The target was the bromodomain of Caenorhabditis elegans BET-1.

Target sequence: RHTNKLDYIMTTVLKEAGKHKHVWPFQKPVDAVALCIPLYHERVARPMDLKTIENRLKSTYYTCAQECIDDIETVFQNCYTFNGKEDDVTIMAQNVHEVIKKSLEQA

Starting minibinder: MRSVEELAKEITEKAKRKYKPGSVSFIIVMMLAMMLLDDDFIEFAGDSKEDGFERGEEYLQDDELYRQFPPLKPFRELFIALLRAKRAQ

Co-folded model of the target and the binder:
Amino acid sequence: RHTNKLDYIMTTVLKEAGKHKHVWPFQKPVDAVALCIPLYHERVARPMDLKTIENRLKSTYYTCAQECIDDIETVFQNCYTFNGKEDDVTIMAQNVHEVIKKSLEQA
Amino acid sequence: MRSVEELAKEITEKAKRKYKPGSVSFIIVMMLAMMLLDDDFIEFAGDSKEDGFERGEEYLQDDELYRQFPPLKPFRELFIALLRAKRAQ
């Protein structure tokens, strides 16, 4: 059920992820100026973050759950693309990504 | 008592002195500072603003945070001060 799954993502998956101690790098759009990473938008073609996804859910942007799941995957793939595999932020992304994947399996 | 603005400036200046701007160490310090400034995150982290501030205090006081992410360690007291200044607004 795609409508119930979108509701589950909004009310459970993202809410629980937001309480995760490693979530904070992924909660808002990357501010390339403030972080002094001027090449970010050249290397990351489709920026995505959990707040943007939440806003999309609230505005009924998604037509099915898979569209939302794809945006969620993009958050973490962007991190893996931009950063090294042993960087602290990559480790944080792996932790949050795994929690979200497990929560999605329980839907 | 230093204001939220003064503390945020001090964290930024210290991060630029200790780490290369754009480095992984600089990024993680700045991301945590920006999260602590975000009203939406504090409210989202807990069932209320007060609960969000209490959870944030517990997080910043946890020695494990600094063991896992050593670049944050020199900023522990500044992060705590920033959260408390934000709470007092």
């Amino acid at each position: 059920r795609h409508t119930n799954k979108l509701d589950y993502i909004m009310t459970t998956v993202l809410k629980e992820a937001g309480k995760h101690k490693h979530v904070w790098p992924f909660q808002k759009p990357v501010d390339a100026v403030a972080l002094c990473i001027p090449l970010y938008h050249e290397r990351v073609a489709r920026p995505m973050d959990l707040k943007t996804i939440e806003n999309r859910l609230k505005s009924t942007y998604y037509t099915c759950a898979q569209e939302c799941i794809d945006d969620i995957e993009t958050v973490f793939q962007n991190c893996y693309t931009f950063n090294g595999k042993e960087d602290d932020v990559t480790i944080m992304a792996q932790n949050v990504h795994e929690v979200i994947k497990k929560s999605l399996e329980q839907a | 008592m230093r204001s939220v603005e003064e503390l945020a400036k001090e964290i930024t200046e210290k991060a630029k002195r200790k780490y290369k701007p754009g480095s992984v160490s600089f990024i993680i310090v700045m991301m945590l500072a920006m999260m602590l400034l975000d009203d939406d995150f504090i409210e989202f982290a807990g069932d209320s603003k007060e609960d969000g501030f209490e959870r944030g205090e517990e997080y910043l006081q946890d020695d494990e945070l600094y063991r896992q992410f050593p670049p944050l360690k020199p900023f522990r007291e500044l992060f705590i001060a920033l959260l408390r200044a934000k709470r007092a607004q």

The structures and all effects on binding described here were computed, not measured.

Round 1 changed I to L at position 28, in the binder's second helix, where the isoleucine rested against target W24. Predicted binding was better than for the starting design, and this variant became the current lead. The leucine kept W24 and also reached target D88, probably because branching farther from the backbone suited the space.

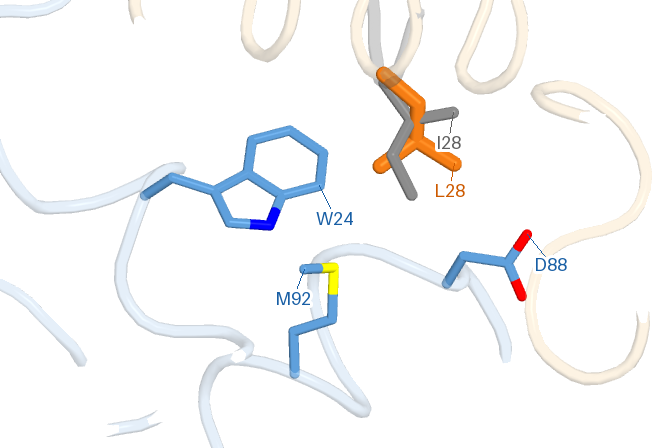
I to L at position 28, with the old side chain in gray, the new one in orange and target W24, D88 and M92 in blue. The close-ups each come from a single predicted structure, whose polar contacts are dashed; some don't hold up in repeat predictions, and the text doesn't count them.

Round 2 tried D to E at position 38, a loop residue that formed a salt bridge with target K28. Affinity was expected to stay put, so the edit was left out. Glutamate made the same bridge, suggesting that either side-chain length could deliver the charge.

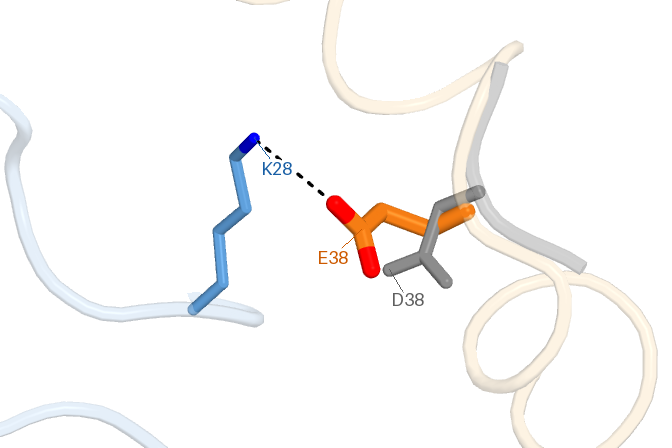
D to E at position 38, beside target K28.

Round 3 changed M to Y at position 31, where the second helix met target W24, P25 and L35. The variant was predicted to perform on par with the current lead, and methionine stayed. Tyrosine touched the same three residues, so its ring apparently added little.

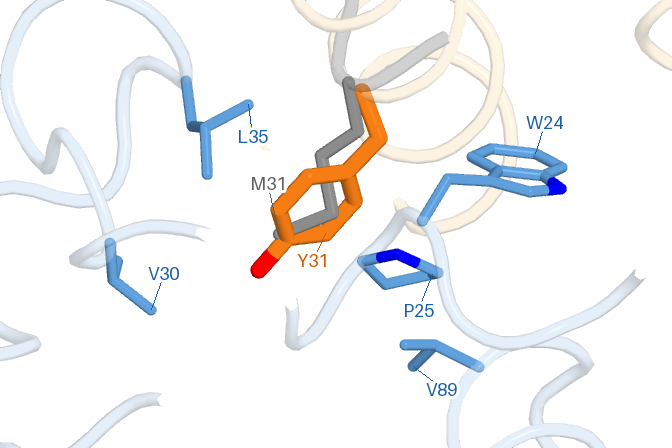
M to Y at position 31, among target W24, P25 and L35.

Round 4 tried F to L at position 26, also in the second helix, where the ring lay against target L35 and C36. Predicted affinity fell sharply, and the edit was dropped. Leucine kept C36 but lost L35. Nearby, binder I27 lost target L35 and binder P21 lost target C36. A new backbone hydrogen bond between binder G22 and target C36 seemingly could not make up for the loosened hydrophobic patch.

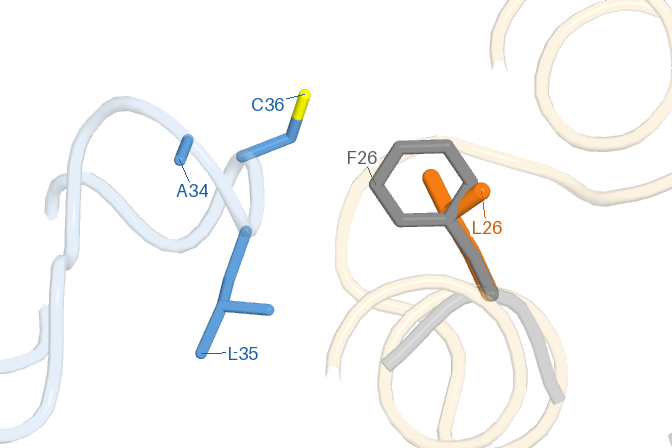
F to L at position 26, with target A34, L35 and C36.

Round 5 changed V to S at position 24, early in the second helix, where valine touched target D87. In modelled binding the variant was superior to the current lead and replaced it. Serine still touched D87, while binder F44 lost its contact with target G18. A small polar group plausibly made a better neighbor for the carboxylate, although no new hydrogen bond appeared.

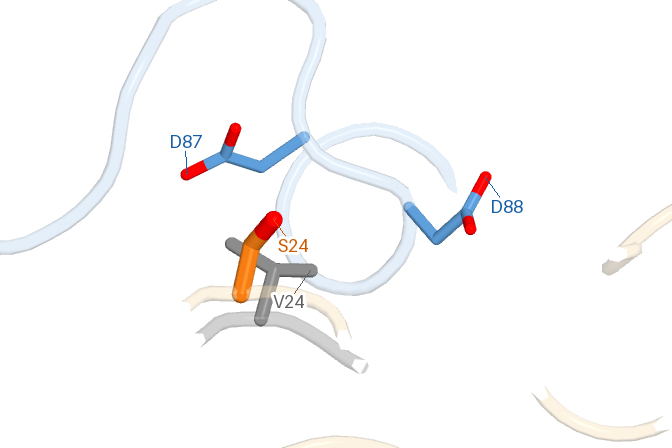
V to S at position 24, near target D87 and D88.

Round 6 tried F to I at position 41, in the third helix, where phenylalanine contacted target W24. The prediction came out equivalent to the current lead, so phenylalanine stayed. Isoleucine touched target K28 instead, perhaps trading one contact for another of similar value.

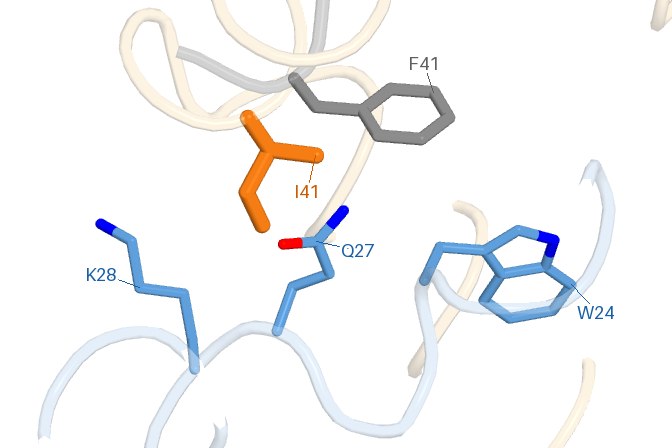
F to I at position 41, with target W24, Q27 and K28.

Round 7 changed M to A at position 35, a second-helix residue lying across target W24, Q27 and K28. Affinity was predicted to increase, and the edit was carried forward. Alanine retained only W24. Fewer contacts did not explain the gain, though the long, flexible methionine may have crowded this spot.

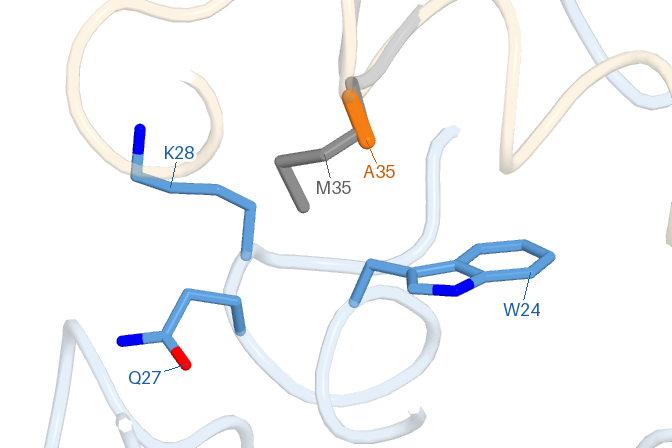
M to A at position 35, facing target W24, Q27 and K28.

Round 8 tried M to L at position 34, one residue earlier, where methionine leaned on target L35. Computed binding was on par with the current lead, and the edit was set aside. Leucine touched target A34 instead, which looked like an even exchange of hydrophobic partners.

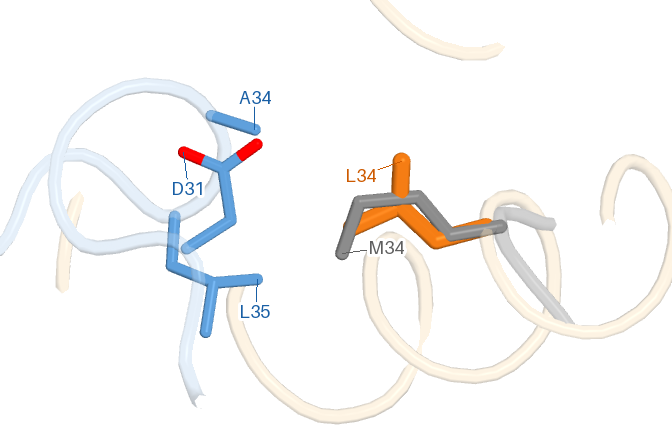
M to L at position 34, near target D31, A34 and L35.

Round 9 changed L to F at position 32, another second-helix contact with target W24. Predicted affinity was reduced, so leucine stayed. Phenylalanine still met W24, but binder Y59, in the fourth helix, lost its packing against target K21 and H22 and its hydrogen bond to H22. The larger ring probably disturbed that neighboring network.

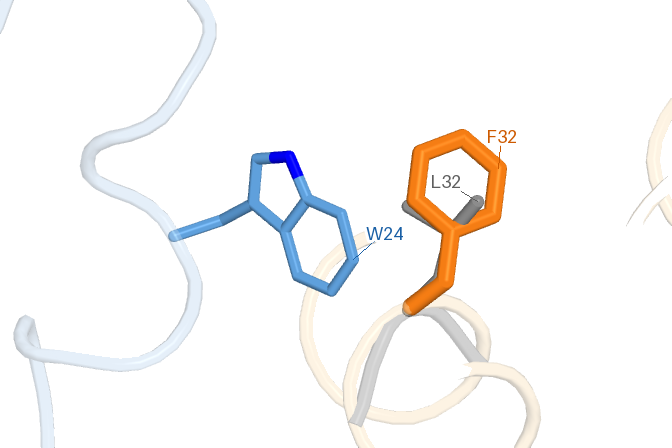
L to F at position 32, beside target W24.

Round 10 tried M to V at position 30, where the second-helix methionine only grazed target A34 and L35. The variant was expected to bind about as well as the current lead and was not kept. Valine settled against L35 while binder M34 lost that same partner, so the two changes may have cancelled.

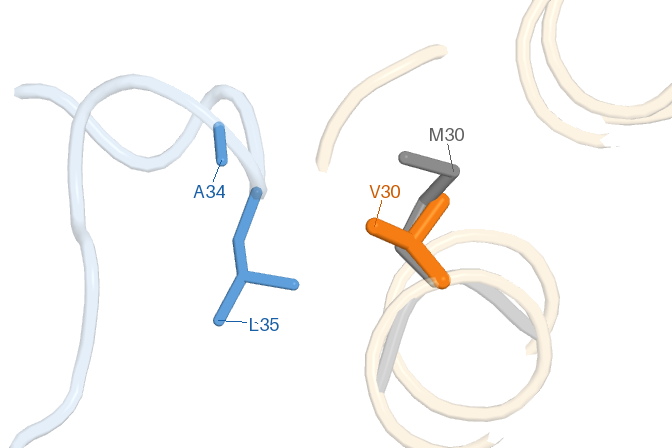
M to V at position 30, with target A34 and L35.

Round 11 changed M to W at position 31, replacing the methionine that sat against target W24, P25 and L35. Predicted binding was worse than for the current lead, and the edit was discarded. Tryptophan kept those partners, reached target V89 and hydrogen-bonded to the backbone of target P25. The added contacts did not account for the decline, but the bulky indole may have strained the fit.

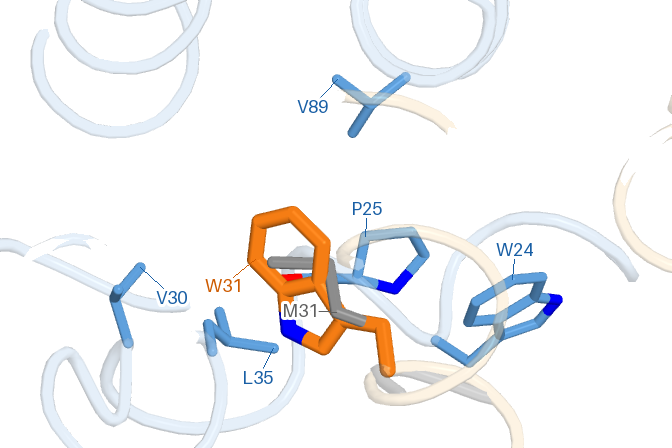
M to W at position 31, among target W24, P25, L35 and V89.

Round 12 tried M to L at position 31, again starting from methionine's contacts with target W24, P25 and L35. Affinity was predicted to hold steady, and methionine remained. Leucine preserved all three contacts. The site seemed to accept several largely hydrophobic shapes, with tryptophan beyond its size limit.

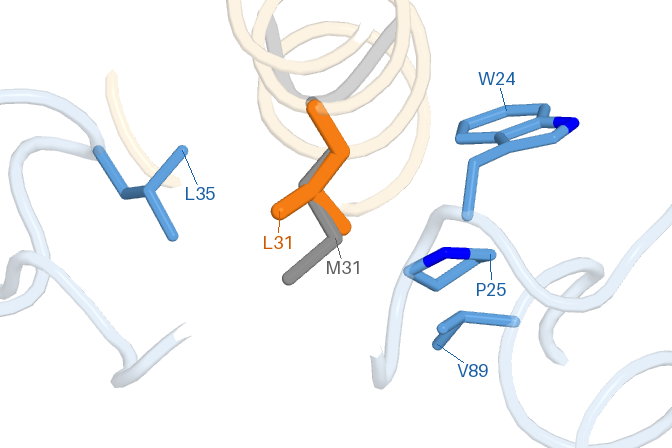
M to L at position 31, with target W24, P25, L35 and V89.

Round 13 changed D to S at position 40, where the third-helix aspartate formed salt bridges with target K28 and K51. The variant's modelled performance matched the current lead, which stayed in place. Serine lost both bridges and only brushed target Q27, while binder M34 gained target A34 and binder F44 gained Q27. Either those contacts compensated or the bridges were worth little, as is common near solvent.

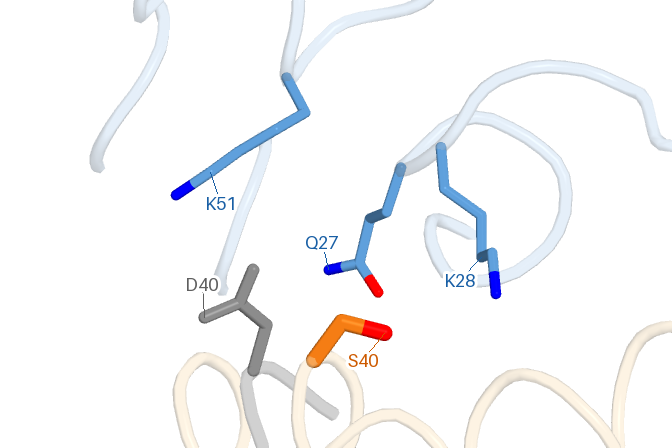
D to S at position 40, near target Q27, K28 and K51.

Round 14 tried F to W at position 26, where phenylalanine covered target L35 and C36. Predicted affinity was essentially unchanged, and the edit was not adopted. Tryptophan held both contacts and hydrogen-bonded to the L35 backbone, although binder I27 lost touch with L35. Either aromatic ring could apparently span a patch that leucine could not.

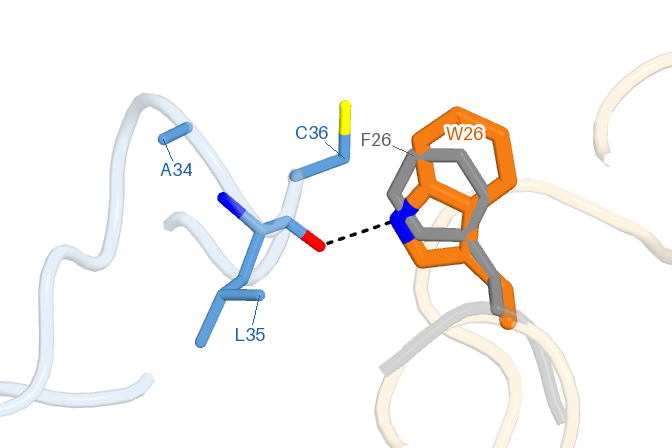
F to W at position 26, beside target A34, L35 and C36.

Round 15 changed F to Y at position 41, whose ring touched target W24. Expected binding was level with the current lead, so phenylalanine was retained. Tyrosine contacted target W24, Q27 and K28 and hydrogen-bonded to the backbones of W24 and K28. The cost of taking its hydroxyl out of water may have offset those gains.

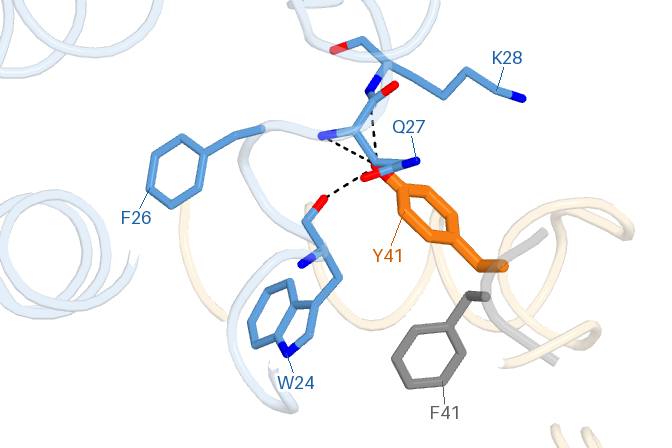
F to Y at position 41, with target W24, Q27 and K28.

Round 16 repeated F to I at position 41, where phenylalanine still met target W24, this time with alanine at binder position 35. The variant was predicted to bind better than the current lead and took its place. Isoleucine lay against target Q27 and K28, binder D38 and D40 added packing against K28, and binder L28 reached target M92. Since only position 35 differed from round 6, removing that methionine probably gave isoleucine room to fit.

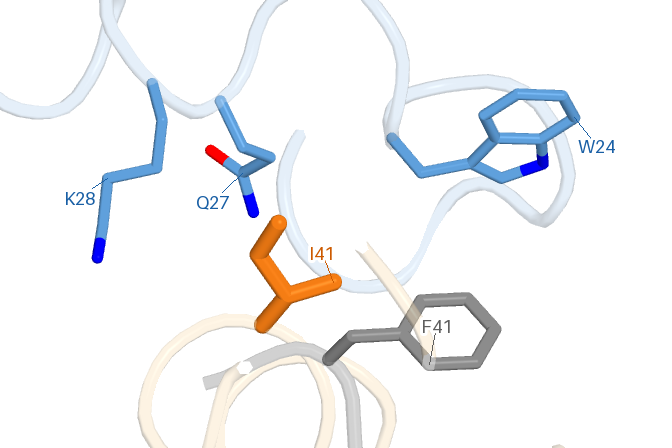
F to I at position 41, facing target W24, Q27 and K28.

The best design overall combined V to S at position 24, I to L at position 28, M to A at position 35 and F to I at position 41. It was predicted to bind far better than the start, and its interface was modelled with confidence.

Final sequence: MRSVEELAKEITEKAKRKYKPGSSSFILVMMLAMALLDDDIIEFAGDSKEDGFERGEEYLQDDELYRQFPPLKPFRELFIALLRAKRAQ

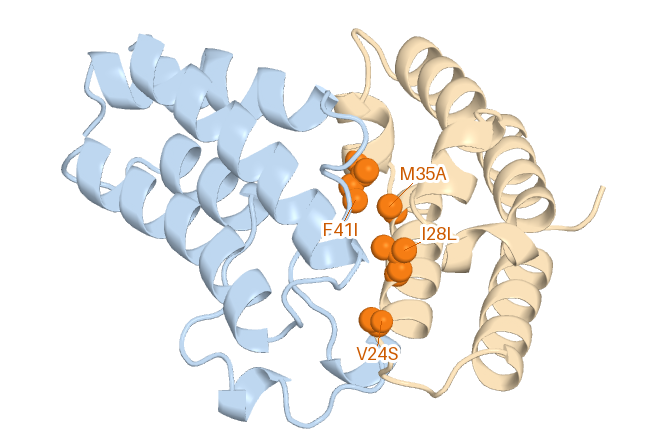
The final complex, with the target in pale blue, the binder in pale orange and the side chains that differ from the start as orange spheres.

The predictions favored a binder whose second helix laid hydrophobic side chains over target W24 and L35. That meant an aromatic ring at position 26, leucines at 28 and 32, and methionine, leucine or tyrosine at 31, with binder Y59 holding target K21, H22 and W24 alongside. Around that core they favored serine at 24, next to target D87, and alanine at 35 together with isoleucine at 41. Either acidic residue served at 38, and positions 30, 34 and 40 tolerated the substitutions tried. The choices to avoid were leucine at 26 above all, then tryptophan at 31 and phenylalanine at 32. Extra contacts or hydrogen bonds alone did not reliably improve predicted binding.